# Nanobody design against HypA

The target was HypA from Actinomycetes, a maturation factor that helps deliver nickel to hydrogenases. Its site comprised a largely hydrophobic helical surface, an adjoining strand and nearby loops, with acidic side chains among them.

Target sequence: MHELSLCHAIAGVVRTHADGRPVEVVRVRVGALRQVVAESLLFCWTIAAEHEGLGDAVLELEQVPAAVSCRACGRESEITSRWSVRCPACGSGDVAVVRGEEFLVTSIDIRSHEATEAHHG

Starting nanobody: QVQLQESGGGLVQPGGSLRLSCAASGFTDDDGLMSWVRQAPGEGREWVSTILLSRDTTYYADSVKGRFTIARDNVKNTLYLLMDSLKSDDTAVYYCARGTLKRNRFEYWGQGTQVTVSS

The two are predicted to dock like this:
């Protein structure tokens, strides 16, 4: 499953940044053009995170609408078609994607060791 | 109290079929997911199948697609895994697990039921 592979990749980035510290929240931004089903990504995180030792971490997903800048008419427009990318205003295929291709971890929340261990060492 | 109990495992010849059941009790929400996860001797856990309870959307690992079917009975609060065309590679302990999309982690696990496919 595509989303399961993506979640393993996310877990890899998270583990690198966390450097052994316990992770509570992982925030991911996903563009609409990435062809990712949000429900699938969330349940795949359940599977992948457990496998990768991040079973206490929850995934928070920000979905970014797709948009193009049209070279023919100069407009910036949101697009809704997963299978065609063209200007909704004039129909030109001469467009540049300006949003909707994102796939990145934007932040992680680390459980504070200070609250758990702070008064000990 | 929340409980999951698997049953229906056993010994079967290659090419055979089994139906696993997971009786669920003590749950108060209707919004969640339930999964089958298996573990072969000396190996890590392998996800098998998931059903999203709100809309009955189903997902399968590539290794079981076309052979296994996940289903549920809302009246009995029971999850099923119908396994056809079984192979020796399917030998494992099968666990039922439950979580939610909001918390996106498995919070409840059953005890497991052994499936053995003897060639």
């Amino acid at each position: 499953m595509h989303e399961l592979s993506l979640c393993h990749a996310i877990a890899g980035v998270v583990r690198t940044h966390a450097d052994g510290r316990p992770v509570e929240v992982v925030r991911v931004r996903v563009g609409a053009l990435r062809q990712v089903v949000a429900e699938s990504l969330l349940f795949c995180w359940t599977i992948a995170a457990e496998h990768e030792g991040l079973g206490d971490a929850v995934l928070e997903l920000e979905q970014v609408p797709a948009a193009v800048s049209c070279r023919a008419c100069g407009r910036e427009s949101e697009i809704t078609s997963r299978w065609s990318v063209r200007c909704p205003a004039c129909g030109s295929g001469d467009v540049a994607v300006v949003r909707g291709e994102e796939f990145l971890v934007t932040s992680i929340d680390i459980r504070s060791h200070e609250a758990t261990e702070a008064h000990h060492g | 109290q929340v409980q999951l109990q698997e049953s229906g495992g056993g010994l079967v010849q290659p090419g055979g079929s089994l139906r696993l059941s997971c009786a669920a009790s003590g749950f108060t929400d209707d919004d969640g997911l339930m999964s089958w996860v298996r573990q072969a001797p000396g190996e890590g856990r392998e996800w098998v199948s998931t059903i999203l309870l709100s809309r009955d959307t189903t997902y399968y690992a590539d290794s079981v697609k076309g052979r296994f079917t996940i289903a549920r009975d809302n009246v009995k609060n029971t999850l099923y895994l119908l396994m056809d065309s079984l192979k020796s590679d399917d030998t494992a302990v099968y666990y039922c697990a439950r979580g939610t999309l909001k918390r996106n982690r498995f919070e409840y696990w059953g005890q497991g039921t052994q499936v053995t496919v003897s060639s």

All structures and binding effects described here were computed, and none was measured experimentally. Numbering is sequential along each chain and follows no antibody scheme.

Initially, binder residues Leu33, Thr50, Leu52, Tyr59 and Leu101 gathered around the target's helical Phe43. The binder's Asn104 reached the strand, while its Arg55 and Arg105 formed salt bridges with target Glu39 and Asp56, respectively.

## Trial 1: leucine 101 to asparagine

Changing leucine 101 to asparagine in CDR3 probably impaired binding, according to the prediction. Leucine had rested against target Glu39 and Phe43, whereas the variant could not be placed reliably. A polar amide presumably suited the aromatic surface less well. The starting sequence remained the working design.

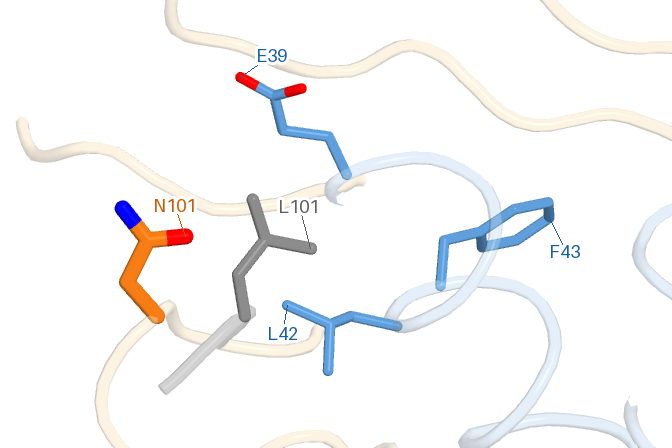
Leucine 101 to asparagine, with the old side chain gray, the new one orange, and target Glu39, Leu42 and Phe43 blue. In every panel, a dashed line is a polar contact in that particular model; the discussion ignores those that don't recur across predictions.

## Trial 2: serine 54 to arginine and asparagine 104 to glutamine

Computationally, the binder carrying serine 54 to arginine and asparagine 104 to glutamine bound better than the working design. In CDR2, Ser54 had lacked a stable partner, and Arg54 grazed target Glu39. In CDR3, Gln104 retained packing against target Trp45, Val58 and Leu59 and a hydrogen bond to that leucine's backbone, but gave up contacts with Leu42 and Thr46. Either charge attraction or the longer amide could have helped. Both changes were kept.

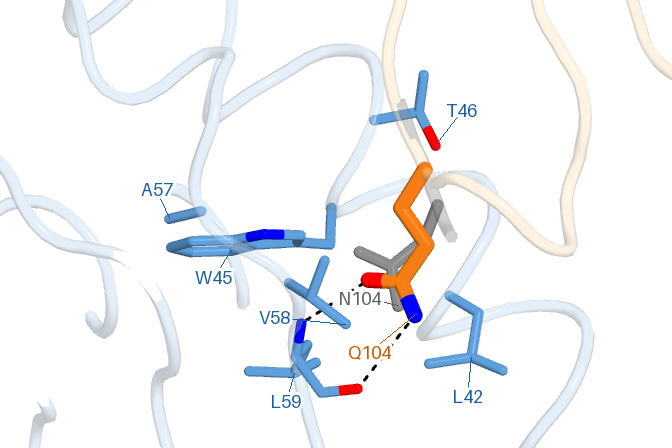
Asparagine 104 to glutamine beside target Leu42, Trp45, Thr46, Val58 and Leu59.

## Trial 3: phenylalanine 106 to glycine

With phenylalanine 106 changed to glycine, engagement with the target was predicted to be greatly impaired. This CDR3 ring had covered target Thr46 and Ile47, and no dependable complex emerged without it. Glycine likely removed hydrophobic packing and loosened the loop. Phe106 stayed.

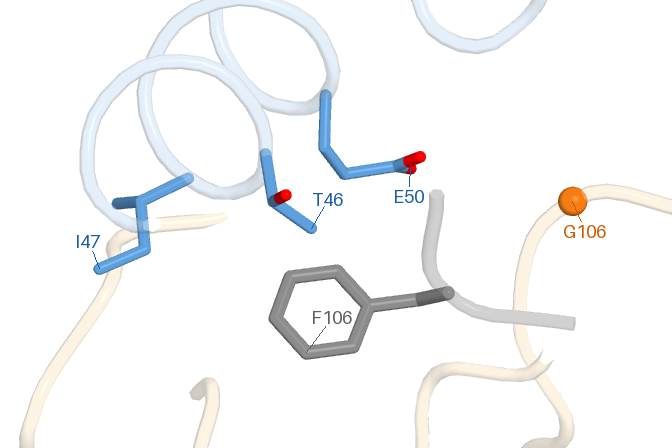
Phenylalanine 106 to glycine, overlaid on the earlier pose, near target Thr46, Ile47 and Glu50.

## Trial 4: leucine 101 to phenylalanine and arginine 105 to lysine

Changing leucine 101 to phenylalanine and arginine 105 to lysine, both in CDR3, sharply weakened predicted binding. Leu101 had fitted against target Glu39, Leu42 and Phe43, and Arg105 had paired with target Asp56. The variant's placement was uncertain. The ring may have crowded the helix, or lysine may have paired less well, but the effects could not be separated. Neither change was kept.

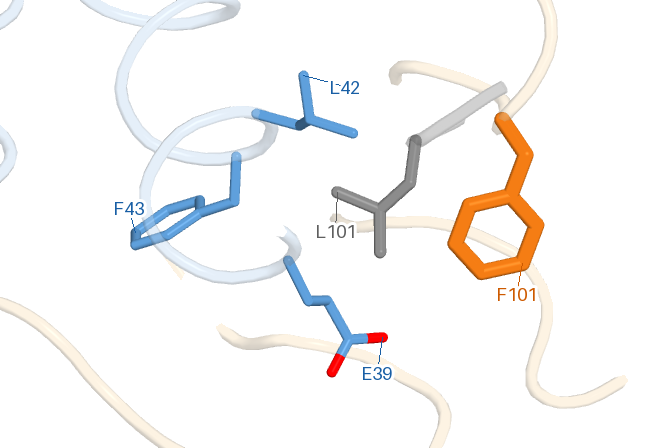
Leucine 101 to phenylalanine, overlaid on the earlier pose, near target Glu39, Leu42 and Phe43.

## Trial 5: leucine 101 to lysine and phenylalanine 106 to tyrosine

Computationally, the binder carrying leucine 101 to lysine and phenylalanine 106 to tyrosine bound far worse than the working design. Both original side chains had lain against the target helix, and the variant had no trustworthy docking. Burying either a charge or a hydroxyl there may have been costly. Both changes were discarded.

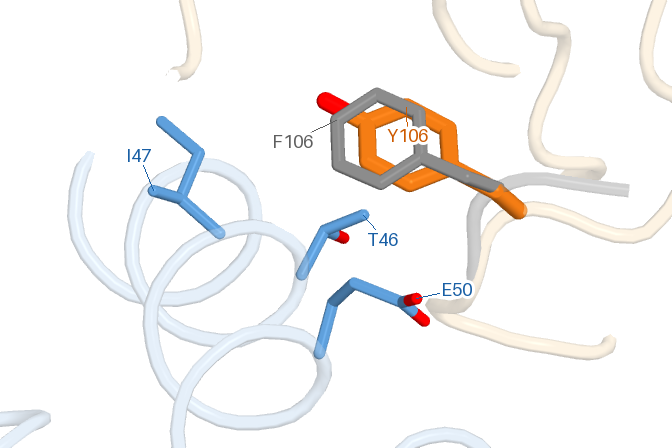
Phenylalanine 106 to tyrosine beside target Thr46, Ile47 and Glu50.

## Trial 6: leucine 101 to serine

With leucine 101 changed to serine, engagement was expected to be much weaker. Leucine's packing against target Glu39, Leu42 and Phe43 gave way to an uncertain pose. Serine was probably too small and polar to fill that space, consistent with the asparagine result. Leu101 was retained.

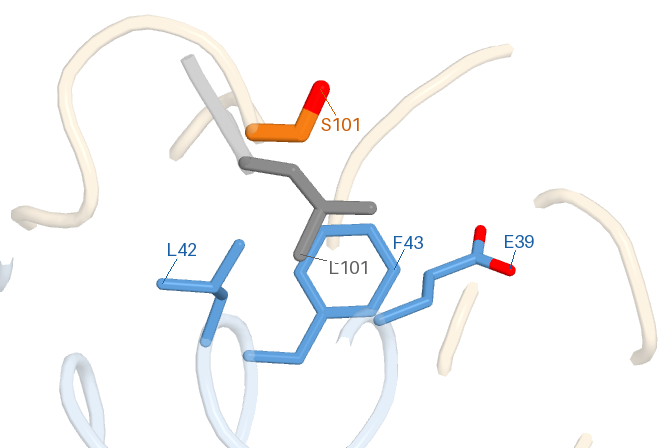
Leucine 101 to serine beside target Glu39, Leu42 and Phe43.

## Trial 7: phenylalanine 106 to proline

Changing phenylalanine 106 to proline severely impaired modelled binding. No reliable arrangement replaced the one in which the ring met target Thr46 and Ile47. Proline restricts a backbone while glycine frees it, so their similar outcomes suggested that the missing aromatic side chain mattered, although either could have distorted CDR3. The change was dropped.

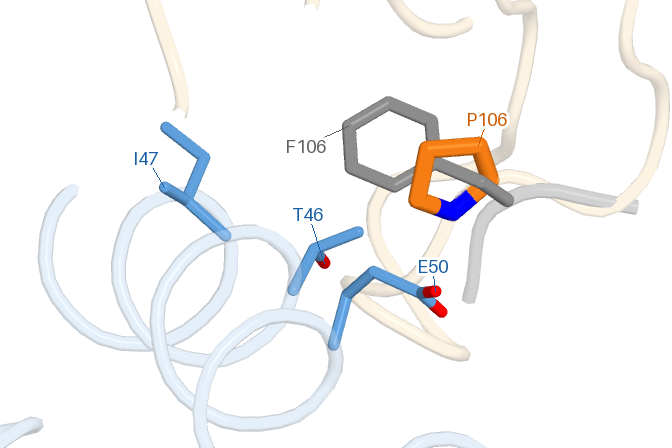
Phenylalanine 106 to proline, overlaid on the earlier pose, near target Thr46, Ile47 and Glu50.

## Trial 8: leucine 33 to phenylalanine

Computationally, the binder carrying leucine 33 to phenylalanine in CDR1 bound more favorably than the working design. Leu33 by then made no consistent contact, whereas Phe33 reached target Phe43 and Thr46. The larger ring plausibly filled a gap over the helix, outweighing lost packing between binder Gln104 and target Trp45. Phe33 was carried forward.

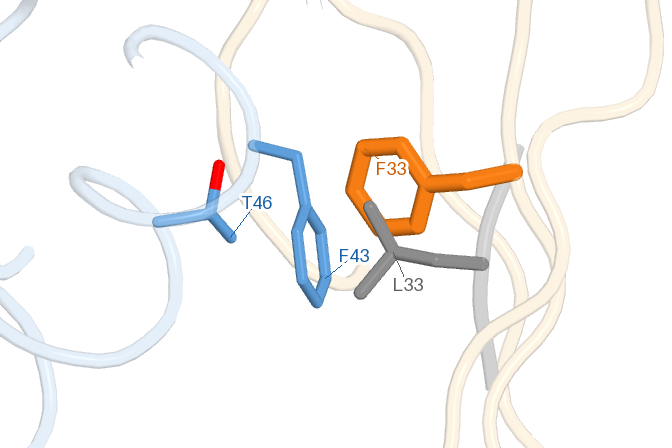
Leucine 33 to phenylalanine beside target Phe43 and Thr46.

## Trial 9: tyrosine 59 to phenylalanine

With the binder's tyrosine 59 changed to phenylalanine, engagement was predicted to be enhanced. This CDR2 tyrosine had contacted target Met1, Ser40 and Phe43, hydrogen bonding to Ser40. Phenylalanine lost that bond, kept the packing and added target Cys44, while binder Phe106 lost its contact with target Thr46. The hydroxyl may have cost more to remove from water than its bond repaid. Phe59 entered the working design.

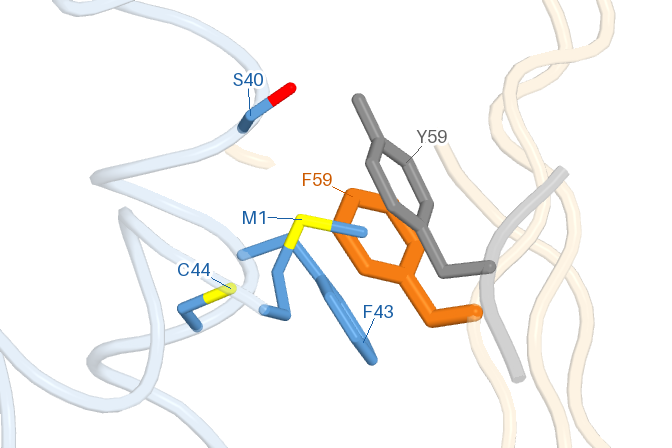
Tyrosine 59 to phenylalanine beside target Met1, Ser40, Phe43 and Cys44.

## Trial 10: arginine 105 to tryptophan

Changing arginine 105 to tryptophan probably impaired binding, as modelled. Arginine had only brushed target Thr46 and Asp56 in the working design, and tryptophan kept just the faint Thr46 contact. A positive charge near Asp56 may have helped even without a steady salt bridge. Arg105 stayed.

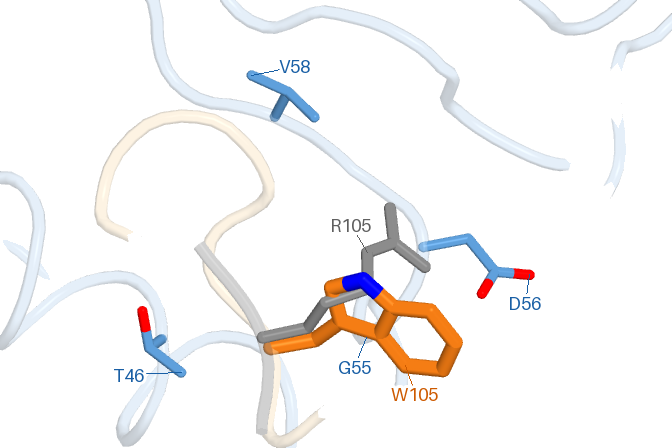
Arginine 105 to tryptophan beside target Thr46, Gly55, Asp56 and Val58.

## Trial 11: arginine 55 to isoleucine and phenylalanine 59 to leucine

Computationally, the binder carrying arginine 55 to isoleucine and phenylalanine 59 to leucine, both in CDR2, bound better than the working design. Arg55 no longer had a regular partner, whereas Ile55 leaned against target Glu39. Binder Leu59 held on to target Met1 and Phe43 but released Ser40 and Cys44. Binder Leu52 and Phe106 also gained contacts with target Ser40 and Phe43, respectively. The loop may have settled more snugly, though neither change could be credited alone. Both were adopted.

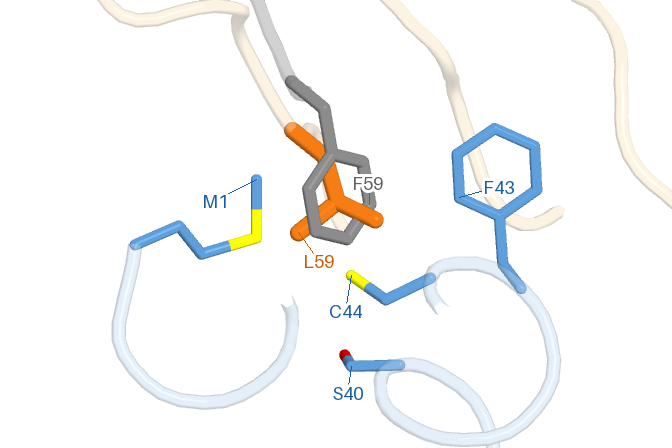
Phenylalanine 59 to leucine beside target Met1, Ser40, Phe43 and Cys44.

## Trial 12: leucine 59 to tyrosine

With the binder's leucine 59 changed back to tyrosine, engagement was expected to weaken. Tyrosine kept the contacts with target Met1 and Phe43, added Cys44 and restored the hydrogen bond to Ser40, but binder Phe106 lost its packing against target Phe43. Having now trailed both phenylalanine and leucine, tyrosine seemed disadvantaged by its hydroxyl despite the extra bond. Leucine was retained.

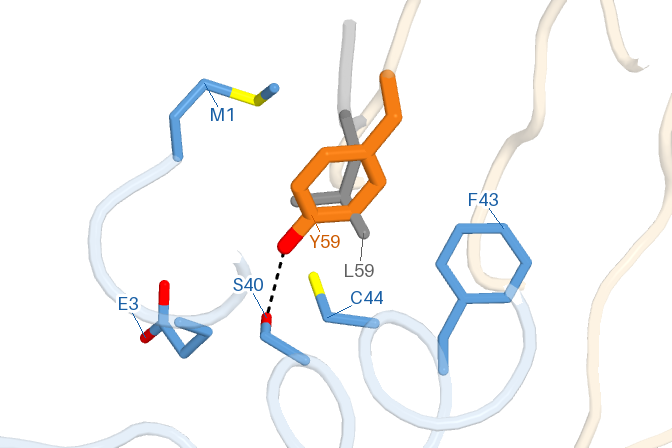
Leucine 59 to tyrosine beside target Met1, Glu3, Ser40, Phe43 and Cys44.

## Trial 13: glutamine 104 to arginine

Changing glutamine 104 to arginine greatly impaired predicted binding. Both residues made backbone-involving hydrogen bonds with target Thr46 and Leu59, but arginine packed against target Leu42 instead of Val58 and Leu59. The longer, charged side chain apparently fitted the strand poorly, and hydrogen bonds alone did not compensate. Gln104 stayed.

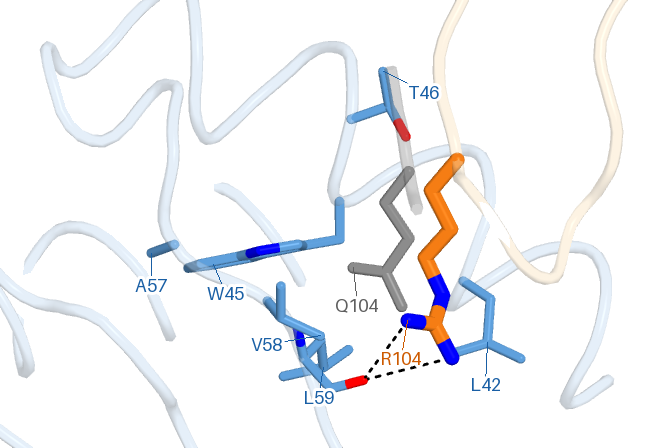
Glutamine 104 to arginine beside target Leu42, Thr46, Val58 and Leu59.

## Trial 14: phenylalanine 33 to asparagine

Computationally, the binder carrying phenylalanine 33 to asparagine bound much less favorably than the working design. Asparagine still touched target Phe43, as the ring had, but binder Leu101 lost its contact with that residue. Together with the earlier leucine comparison, this suggested that a broad nonpolar face at position 33 supported the surrounding cluster. The change was rejected.

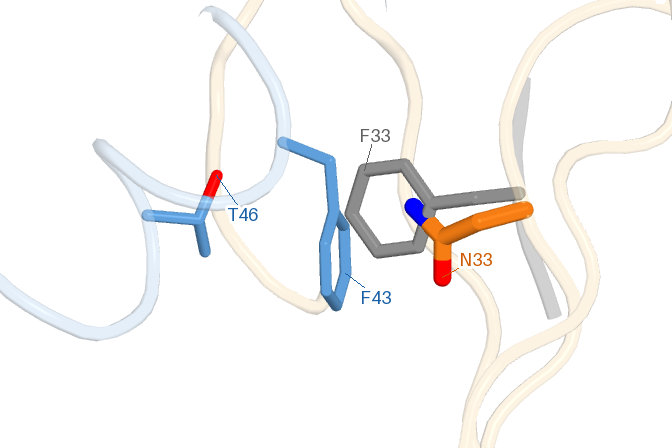
Phenylalanine 33 to asparagine beside target Phe43 and Thr46.

## Trial 15: glutamine 104 to threonine

With glutamine 104 changed to threonine, engagement was predicted to fall steeply. Glutamine's hydrogen bonds and strand packing gave way to glancing contacts with target Trp45, Thr46, Ala57 and Val58. The short, branched threonine probably could not reach the backbone of target Leu59. The working design was unchanged.

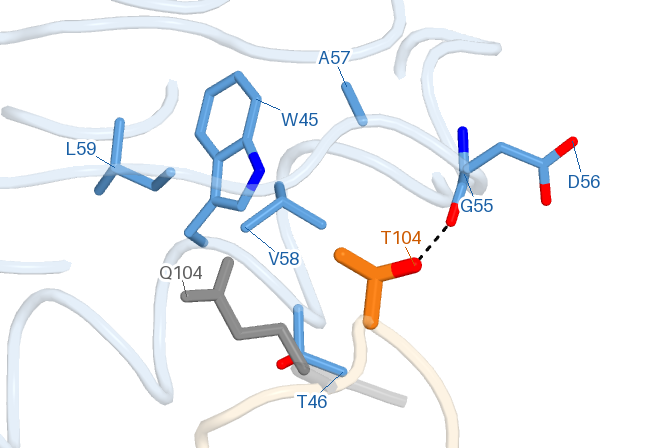
Glutamine 104 to threonine beside target Trp45, Thr46, Ala57, Val58 and Leu59.

## Trial 16: threonine 50 to isoleucine and glutamine 104 to phenylalanine

Changing threonine 50 to isoleucine and glutamine 104 to phenylalanine severely weakened computed binding. Thr50 in CDR2 had touched target Phe43, and Gln104 had held the strand, but the variant could not be positioned with confidence. Losing the amide was a plausible cause given the other trials at 104, while isoleucine's own effect remained unknown. Neither change was kept.

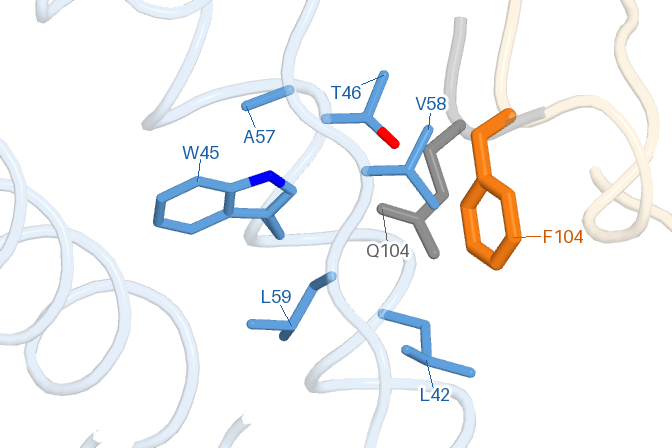
Glutamine 104 to phenylalanine, overlaid on the earlier pose, near target Trp45, Thr46, Val58 and Leu59.

## The final design

The best design came from trial 11, with a confidently modelled interface and far better predicted binding than the start. It differed by carrying Phe33, Arg54, Ile55, Leu59 and Gln104.

Final sequence: QVQLQESGGGLVQPGGSLRLSCAASGFTDDDGFMSWVRQAPGEGREWVSTILLRIDTTLYADSVKGRFTIARDNVKNTLYLLMDSLKSDDTAVYYCARGTLKRQRFEYWGQGTQVTVSS

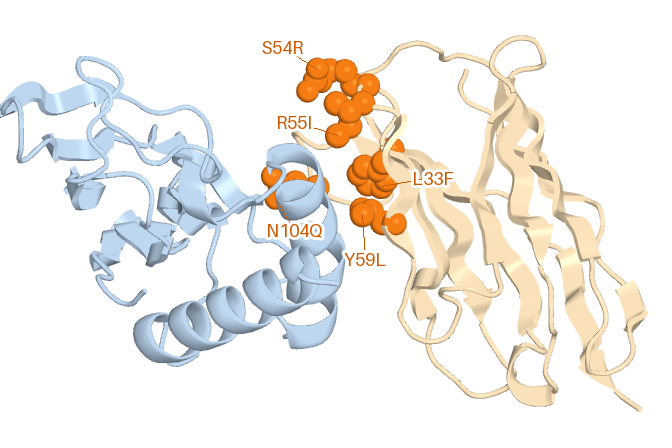
The final complex, with the target pale blue, the binder pale orange and side chains differing from the start as orange spheres.

## What HypA wanted from a binder

The predictions favored a largely nonpolar enclosure around target Phe43, built from binder Phe33, framework Trp47, Thr50, Leu52, Leu59, Leu101 and Phe106. Among the residues tried, they preferred phenylalanine at 33 and 106, leucine at 101, and a hydrophobic side chain without a hydroxyl at 59. At the target strand, they favored a neutral amide at binder position 104, where glutamine combined packing with a hydrogen bond to the backbone.

Around this core, binder Arg54 and Arg105 formed salt bridges with target Glu39 and Asp56, and binder Ile55 lay against Glu39, although the changes at 54 and 55 were never tested alone. The predictions argued against small polar residues at binder positions 33 and 101, tyrosine at 59, arginine or threonine at 104, tryptophan at 105, and removal of the aromatic ring at 106.